User: The target is a DUF982 domain-containing protein from Ensifer, possibly just one domain of it. The site is a mostly helical surface, and the binder is an antibody Fv.

Target: MIYTELIWSTPLHINLPNGKEHTVSSVNEAFALVQDGWPRIDGEQYRQCCLTCRAALNGRAPAAVAREHFIAACLEAGAKLSALSPVPPRVTDGTAFSSQHK

Starting design: VH: QVQLVQSGAEVKKPGASVKVSCKASGYTFTRYYIHWVRQAPGQGLEWMGRISSLLDITKYAPRLQDRVTMTRDTSTSTVYMELSSLRSEDTAVYYCARSLQFDTPDEDPDFYWGQGTTVTVSS VL: DVVMTQSPLSLPVTLGQPASISCKSSQSLLDIFGENALNWFQQRPGQSPRRLIYKASNRDSGVPDRFSGSGSGTDFTLKISRVEAEDVGVYYCMQYVQIPDTFGQGTRLEIK

A model of the two together, with the target as the first chain:
């Protein structure tokens, strides 16, 4: 079993209309939010976000495209957004990665 | 090996609360929902709610939402279900069950159940 | 709430013969991905339930190929091509298109 999170280099901080706040750092987290109690499920951006997040998790879309659709779904739902500082590249076995998500 | 191991049987009086635990092992805890489902003696299955282990987001059956609380502890891979204001009608076997949250080709889609916890509410 | 109606509720079957269980929903189970949000579970006497079928037609790991699911939208069927003694139990359909998730009433399969 292979674990895939599709981490974004620049996390999003969102404030939902119900007052709940989330820091969203990955396609997995964005998809979990839109699947569970999203404020507006009748919108086109909600639909595109669901489709694109699943496509990205299946390797059929870039994580950055899923991020853009999630931003659009947040704006459609009336959520407030801000971008957080980029996550530093992870260092493994003496190799540094540059973040492909931003 | 995937396992969901629940806490032991409980006997409670009406008006009390019960808290049942469900400890998960053998898989990535944050990739799956945990559901709670109960079965009264001789009856069918009743869905009580689910919790997303990743974001601690809960959804409850509306008729139970005022009495049920589900929580999780990611450090121990454990989910808890608490039912308050118990009535004799709450006598049942309570199951936790795992379902896939994200439908990806590399994830194990299988649905696993705990062994069940018998809760008896009697005066 | 989405109402799930199973028929028959009691199903006596001769060993080696086929069995068929119907599940009808009060509204469509197609999700935004165009997939049917329907599970079939088996509960043997004295045991926890076990999922047989997900998304209306896909078998879980280790489920024998004599079990098959079909249908779409509101009408679904679980078939057992040749019933074996180990198939005795209660079978439930469950929808997860809409909260709360709901089960059918159950179909008790017995060997006659």
């Amino acid at each position: 079993m292979i674990y895939t999170e599709l981490i974004w280099s620049t996390p999003l901080h969102i404030n939902l209309p119900n007052g709940k706040e989330h820091t969203v750092s990955s396609v997995n987290e964005a998809f979990a939010l839109v699947q569970d109690g999203w404020p507006r499920i009748d919108g086109e951006q909600y639909r595109q976000c669901c489709l694109t997040c699943r496509a990205a998790l299946n390797g059929r879309a870039p994580a950055a495209v899923a991020r853009e659709h999630f931003i659009a779904a947040c704006l459609e739902a009336g959520a407030k957004l801000s971008a957080l500082s980029p996550v530093p590249p992870r260092v493994t076995d003496g190799t540094a990665f540059s973040s492909q998500h931003k | 090996q995937v396992q969901l191991v629940q806490s032991g049987a409980e006997v409670k009086k009406p008006g009390a609360s019960v808290k049942v635990s469900c400890k998960a092992s053998g898989y990535t805890f944050t990739r799956y929902y945990i559901h709670w489902v109960r079965q009264a003696p001789g009856q069918g299955l009743e869905w009580m709610g689910r919790i997303s282990s990743l974001l601690d987001i809960t959804k409850y059956a509306p008729r139970l939402q005022d009495r049920v609380t589900m929580t999780r502890d990611t450090s121990t891979s454990t989910v808890y279900m608490e039912l308050s204001s118990l009535r004799s009608e709450d006598t049942a076997v309570y199951y936790c069950a795992r379902s896939l949250q994200f439908d990806t080709p590399d994830e194990d889609p299988d649905f696993y159940w705990g062994q069940g916890t018998t809760v008896t509410v009697s005066s | 709430d989405v109402v799930m109606t199973q028929s028959p509720l009691s199903l006596p079957v001769t060993l080696g013969q086929p069995a068929s269980i119907s599940c009808k929903s009060s509204q469509s189970l197609l999700d935004i991905f165009g997939e049917n949000a329907l599970n079939w579970f088996q509960q043997r006497p004295g045991q926890s339930p076990r999922r047989l079928i997900y998304k209306a037609s896909n078998r879980d790991s280790g489920v024998p190929d004599r079990f098959s699911g079909s249908g779409s939208g509101t009408d679904f069927t679980l078939k057992i091509s040749r019933v074996e003694a180990e198939d005795v139990g209660v079978y439930y359909c469950m929808q997860y298109v809409q909260i709360p998730d709901t089960f059918g009433q159950g179909t008790r399969l017995e060997i006659k």

How are mutants judged?

Advisor: Each is compared with the running best, initially the starting design. All structures and outcomes here are computed predictions, not measurements. Binder residues are marked heavy or light, and numbering is sequential along each chain.

User: Heavy Arg31 touches target Tyr3 and Thr4, while light Phe33 lies against target Phe31, Cys50, Leu51 and Arg54. Does heavy R31K with light F33V raise, lower or preserve predicted binding?

Advisor: It lowers it sharply, and no reliable pose emerges. Valine may be too small to replace the ring, though the two changes aren't separated.

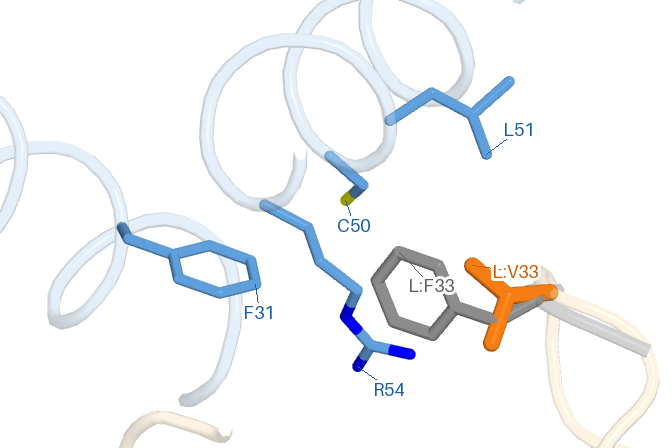
Light F33V is shown with the old side chain gray, the new one orange, and target Phe31, Cys50, Leu51 and Arg54 blue. Each close-up shows one of several predicted models, with close polar atoms joined by dashes; the text counts only contacts that most of the models share.

User: Heavy Phe102 in CDR-H3 contacts target Asn28, Phe31, Ala32 and Leu57. Does heavy F102S with light F33I do anything to binding?

Advisor: Yes, it greatly weakens predicted binding and leaves the pose uncertain. Removing both rings around target Phe31 probably costs too much hydrophobic contact.

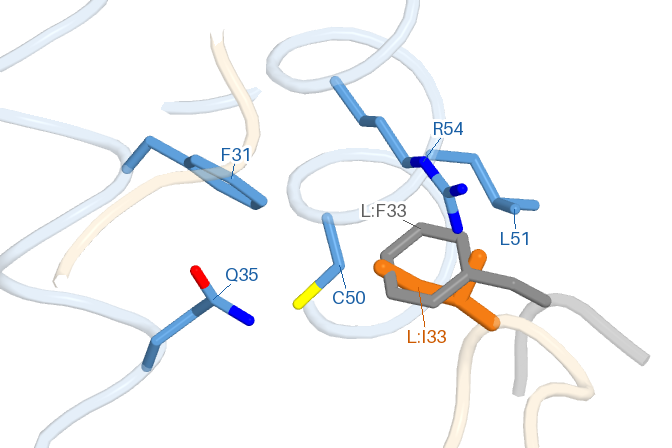
Light F33I is shown with target Phe31, Cys50, Leu51 and Arg54.

User: Heavy Ser52 grazes target Ala32 and Asp36, heavy Ile57 meets target Leu33 and Asp36, and heavy Asp108 has no stable contact. Up, down or flat after heavy S52K, I57V and D108S?

Advisor: Far down in the prediction, with no dependable placement. Lysine might crowd the helix, but no contacts are available to confirm that.

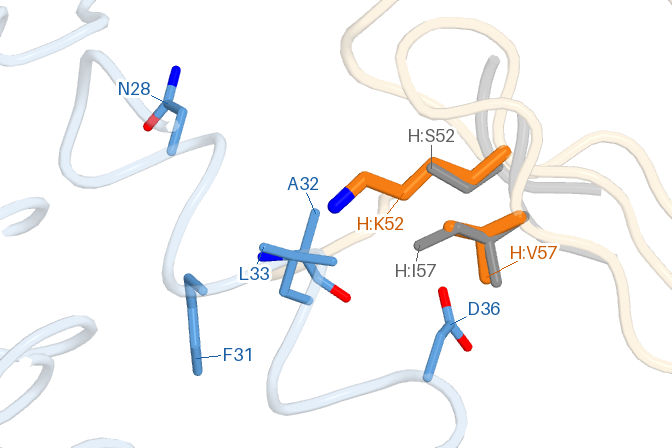
Heavy I57V and S52K are overlaid on the earlier pose near target Ala32, Leu33 and Asp36.

User: Heavy Leu55 rests on target Glu29, Ala32 and Leu33. Does heavy L55F with F102Q improve binding?

Advisor: No, it's predicted to be roughly neutral and isn't kept. Heavy Phe55 keeps leucine's partners, and heavy Gln102 still touches target Phe31 and Ala32. New bonds from heavy Arg31 to target Glu5 and Asn28 may offset losses, including heavy Tyr33's hydrogen bond to target Asp36.

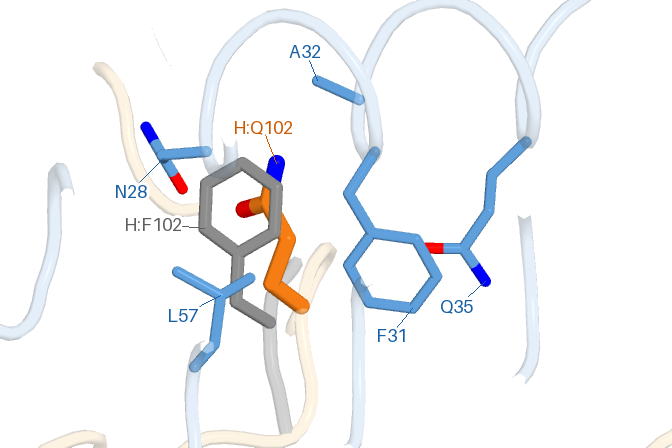
Heavy F102Q is shown with target Asn28, Phe31, Ala32 and Leu57.

User: Light Ile32 contacts target Tyr46 and Cys50, and heavy Glu107 brushes target Met1 and Tyr3. Is light I32W with heavy I57N and E107F favourable or unfavourable?

Advisor: Strongly unfavourable as modelled, without a settled pose. Added bulk or the loss of heavy Ile57's nonpolar contact could be responsible.

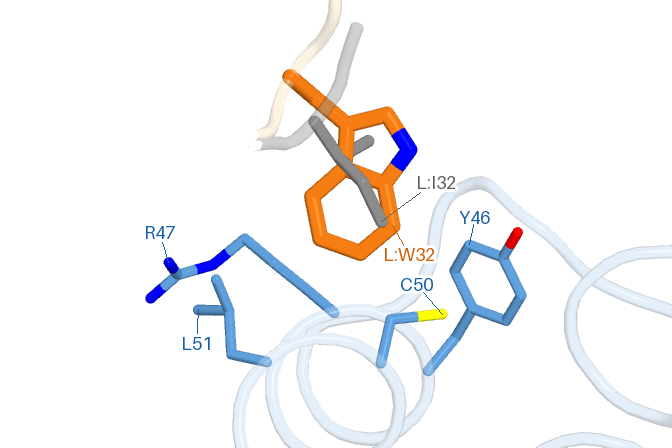
Light I32W is shown with target Tyr46, Arg47, Cys50 and Leu51.

User: Heavy Pro105 touches target Asn58. Would a mutant with heavy I57L and P105E bind better or worse than the running best?

Advisor: Better, by prediction, so both changes carry forward. Heavy Leu57 adds target Ala32 to its contacts. Heavy Glu105 makes a backbone hydrogen bond to target Asn58 and a salt bridge with target Arg60. Charge pairing and closer packing may both help.

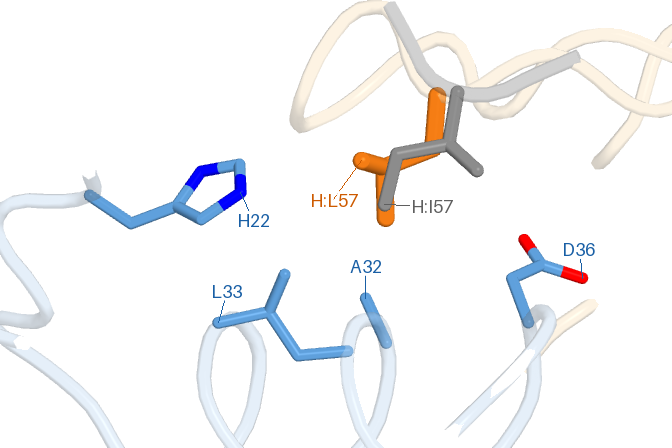
Heavy I57L is shown with target His22, Ala32, Leu33 and Asp36.

User: Light Ile32 now touches target Tyr46, Arg47 and Cys50, and light Glu35 forms a salt bridge with target Arg54. Do light I32E and E35A raise, lower or preserve binding?

Advisor: They lower predicted binding greatly. Light Glu32 hydrogen-bonds to target Tyr46, but the salt bridge and two CDR-H3 contacts vanish. One new bond apparently cannot repay those losses.

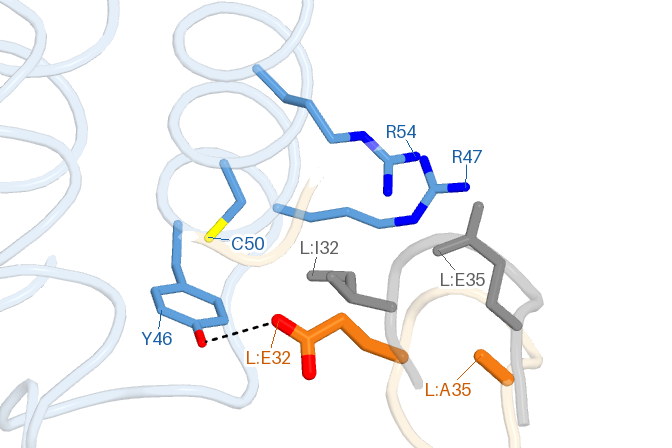
Light I32E and E35A are shown with target Tyr46, Arg47, Cys50 and Arg54.

User: At those same positions, do light I32Y and E35L affect binding at all?

Advisor: Yes, computed binding is far weaker, with no trustworthy pose. Leucine cannot pair with target Arg54's charge, a plausible cause, though tyrosine's bulk may contribute.

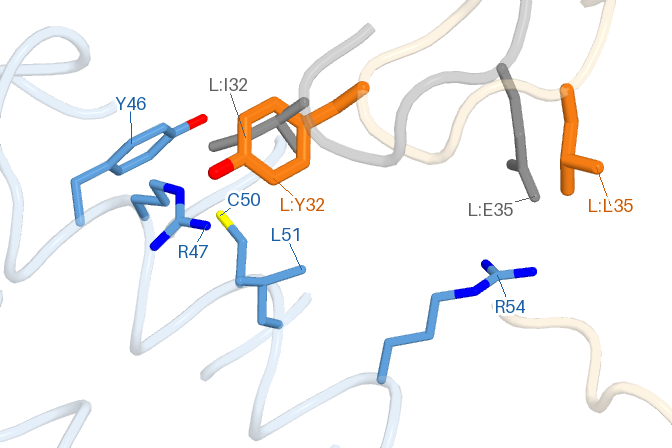
Light I32Y and E35L are shown with target Tyr46, Arg47, Cys50 and Arg54.

User: Heavy Lys59 lies against target Asp36. Up, down or flat after heavy K59Y with F102M?

Advisor: Down, as predicted binding goes. Heavy Tyr59 hydrogen-bonds to target Asp36's backbone and reaches target Gly37, but heavy Met102 loses target Ala32 and Leu57. That lost packing may outweigh the gains.

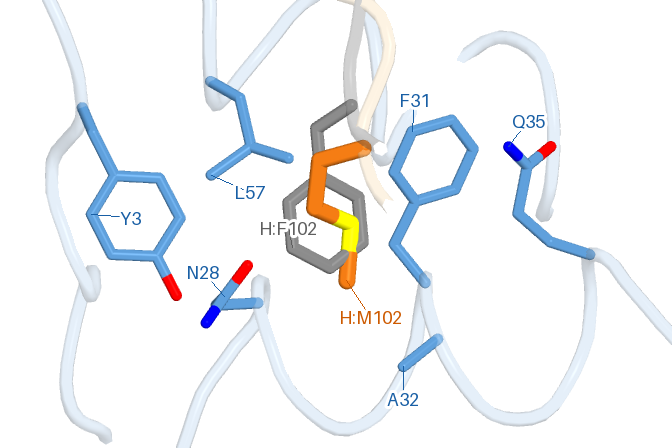
Heavy F102M is shown with target Asn28, Phe31, Ala32 and Leu57.

User: Heavy Leu57 covers target Ala32, Leu33 and Asp36. Does heavy L57Y with light F33D improve binding?

Advisor: No, predicted binding is much worse, and the pose is unresolved. Aspartate puts a charge where a ring meets a largely nonpolar patch, which is probably costly.

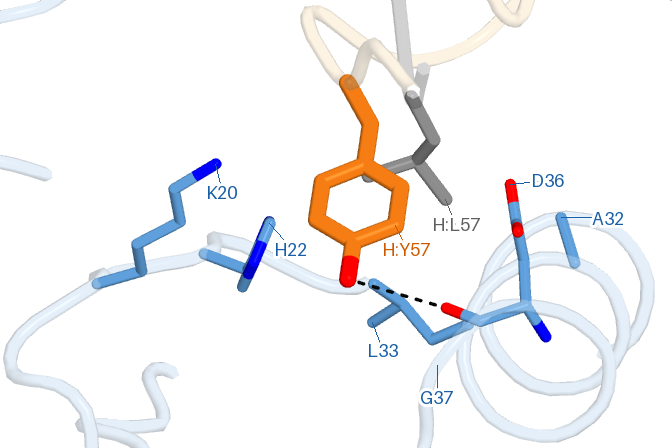
Heavy L57Y is shown with target His22, Ala32, Leu33 and Asp36.

User: Heavy Arg50 forms a salt bridge with target Asp36. Is heavy R50Y with light E35Y favourable or unfavourable?

Advisor: Very unfavourable in the prediction, with no clear docking. The likely reason is that two charge pairs disappear together, at target Asp36 and Arg54.

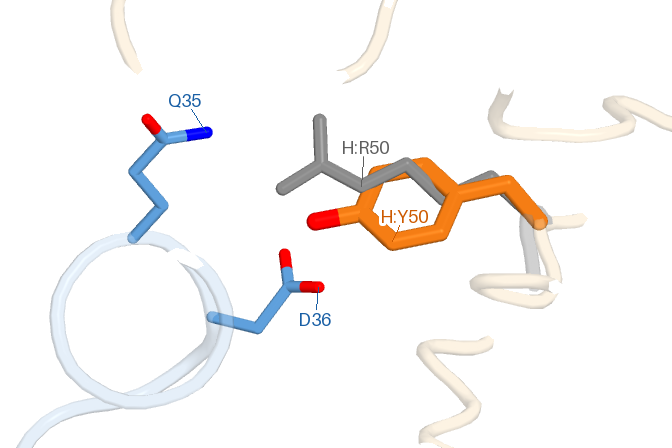
Heavy R50Y is overlaid on the earlier pose beside target Gln35 and Asp36.

User: Heavy Thr104 touches target Leu57, heavy Glu105 engages target Asn58 and Arg60, and light Tyr96 has no regular partner. Would heavy T104I and E105D with light Y96S bind better or worse?

Advisor: Neither; predicted binding is about the same, so the running best stays. Heavy Ile104 still touches target Leu57, and heavy Asp105 keeps the backbone bond and salt bridge. Either acid seems to serve.

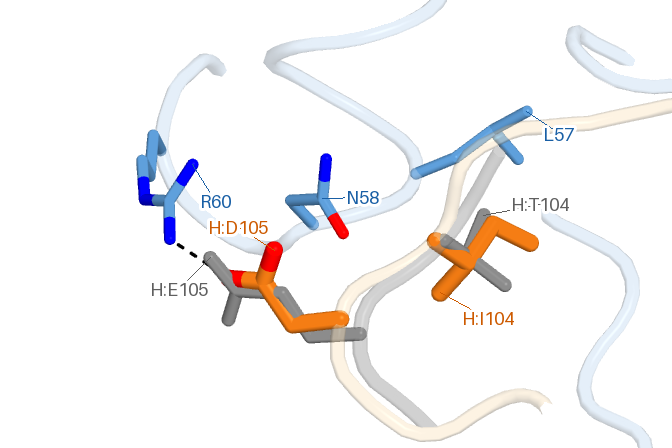
Heavy E105D and T104I are shown with target Leu57, Asn58 and Arg60.

User: Heavy Arg31 now hydrogen-bonds to target Thr4, and heavy Leu55 sits on the helix around target Ala32. Do heavy R31N and L55N raise, lower or preserve binding?

Advisor: They lower modelled binding. Heavy Asn31 touches target Tyr3, while heavy Asn55 only skims target Ala32. A small polar side chain probably covers this patch less well than leucine.

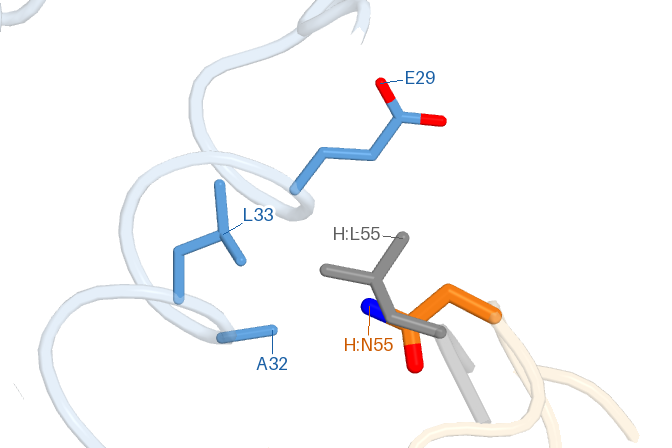
Heavy L55N is shown with target Glu29, Ala32 and Leu33.

User: Heavy Thr28, heavy Ser53 and light Asn58 have no persistent target contacts in the running best. Do heavy T28I and S53N with light N58I do anything?

Advisor: Yes, they strengthen predicted binding, and all three carry forward. None makes a stable contact itself. Heavy Thr104 gains target Asn58, but the contacts don't really explain the improvement.

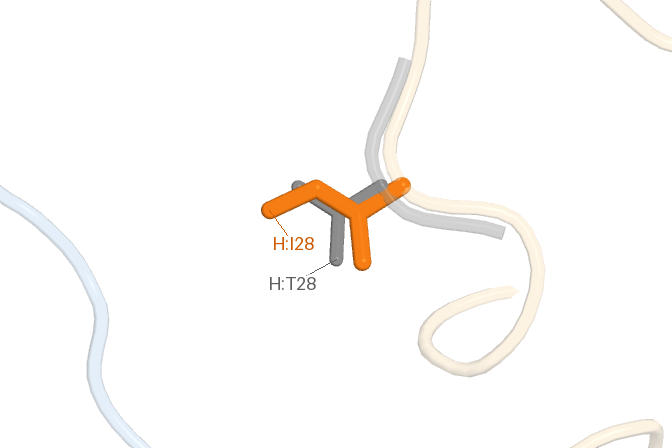
Heavy T28I is shown with no target residue close enough to draw.

User: Heavy Arg31 now rests on target Tyr3, and light Phe33 keeps its original partners. Up, down or flat after heavy R31T with light F33L?

Advisor: Steeply down, by prediction. Heavy Thr31 keeps target Tyr3, but light Leu33 misses target Phe31, and heavy Tyr33 loses target Asp36. Leucine may lack the ring's reach.

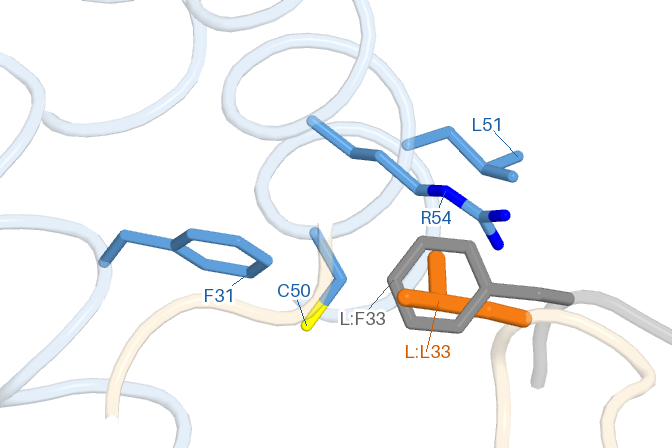
Light F33L is shown with target Phe31, Cys50, Leu51 and Arg54.

User: Heavy Leu55 touches target Glu29 and Leu33, while light Lys55 sits near the similarly charged target Arg54. Does heavy L55T with light K55Y improve binding?

Advisor: No, computed binding is far worse. Heavy Thr55 contacts target Phe97 instead of the helix, and light Tyr55 finds no lasting partner. Lost helix contacts probably outweigh any relief from repulsion.

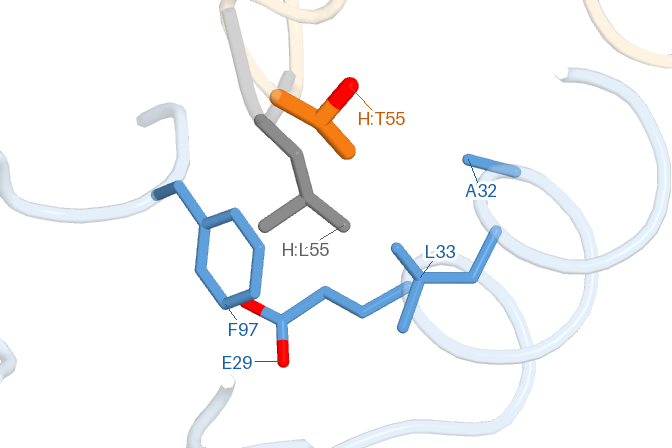
Heavy L55T is shown with target Glu29, Ala32, Leu33 and Phe97.

User: Light Phe33 and Glu35 both meet target Arg54. Are light F33Y and E35P favourable or unfavourable?

Advisor: Highly unfavourable as modelled. Light Tyr33 keeps the ring's contacts, but light Pro35 loses the salt bridge, and heavy Thr104 loses its packing. The missing charge, or proline's backbone constraint, is the likelier cause.

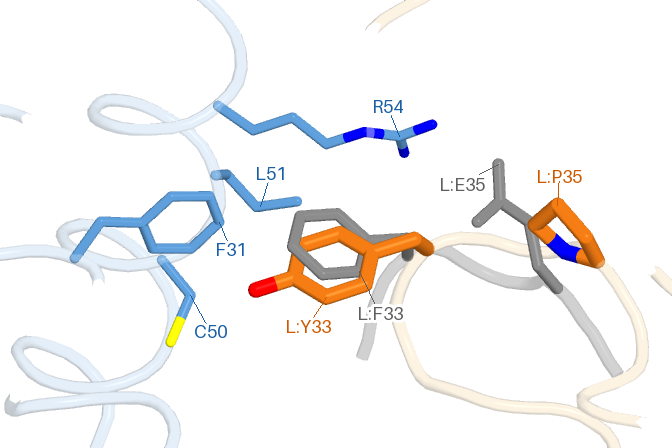
Light F33Y and E35P are shown with target Phe31, Cys50, Leu51 and Arg54.

User: Heavy Ser52 only just reaches target Ala32 and Asp36, and heavy Asp56 has no stable contact. Would heavy S52N with D56G bind better or worse than the running best?

Advisor: Better, in the prediction, and both are kept. Heavy Asn52 hydrogen-bonds to target Asp36 and the backbone of target Ala32, while heavy Gly56 stays without a partner. The longer amide plausibly bridges a gap, though glycine may contribute too.

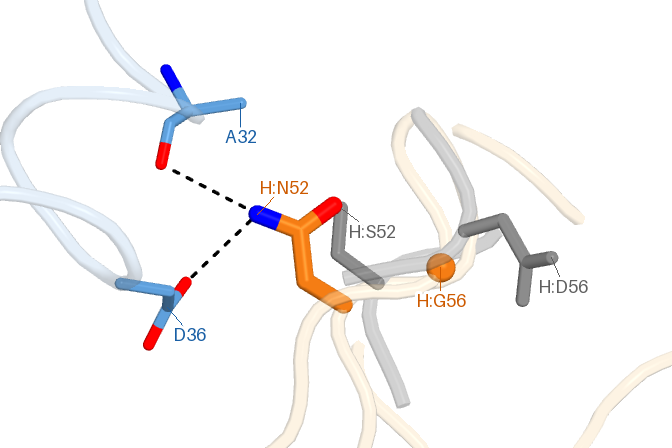
Heavy S52N and D56G are shown with target Ala32 and Asp36.

User: Which design is best overall?

Advisor: The one carrying heavy T28I, S52N, S53N, D56G, I57L and P105E, plus light N58I. It is predicted to bind far better than the start, with a confidently modelled interface.

Final design: VH: QVQLVQSGAEVKKPGASVKVSCKASGYIFTRYYIHWVRQAPGQGLEWMGRINNLLGLTKYAPRLQDRVTMTRDTSTSTVYMELSSLRSEDTAVYYCARSLQFDTEDEDPDFYWGQGTTVTVSS VL: DVVMTQSPLSLPVTLGQPASISCKSSQSLLDIFGENALNWFQQRPGQSPRRLIYKASIRDSGVPDRFSGSGSGTDFTLKISRVEAEDVGVYYCMQYVQIPDTFGQGTRLEIK

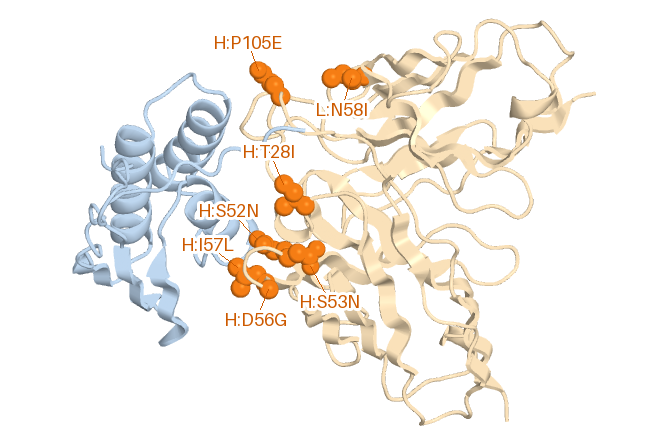
The whole final complex is shown with the target pale blue, the binder pale orange and the side chains that differ from the start as orange spheres.

User: What does this target want from a binder?

Advisor: The predictions favour nonpolar packing bordered by matched charges. They favour an aromatic ring at light 33 and retain heavy Phe102, both against target Phe31, although heavy Gln102 is tolerated alongside heavy Phe55. Hydrophobic side chains such as leucine suit heavy 55 and 57, over target Ala32 and Leu33.

Around target Asp36, they favour heavy Arg50's positive charge and the hydrogen-bond donors heavy Tyr33 and Asn52. Acids at light 35 and heavy 103 pair with target Arg54, and an acid at heavy 105 pairs with target Arg60.

They disfavour mutants that remove the ring at light 33 or the acid at light 35, or put a small polar residue at heavy 55. Every mutant combines changes, so each of these preferences remains an inference.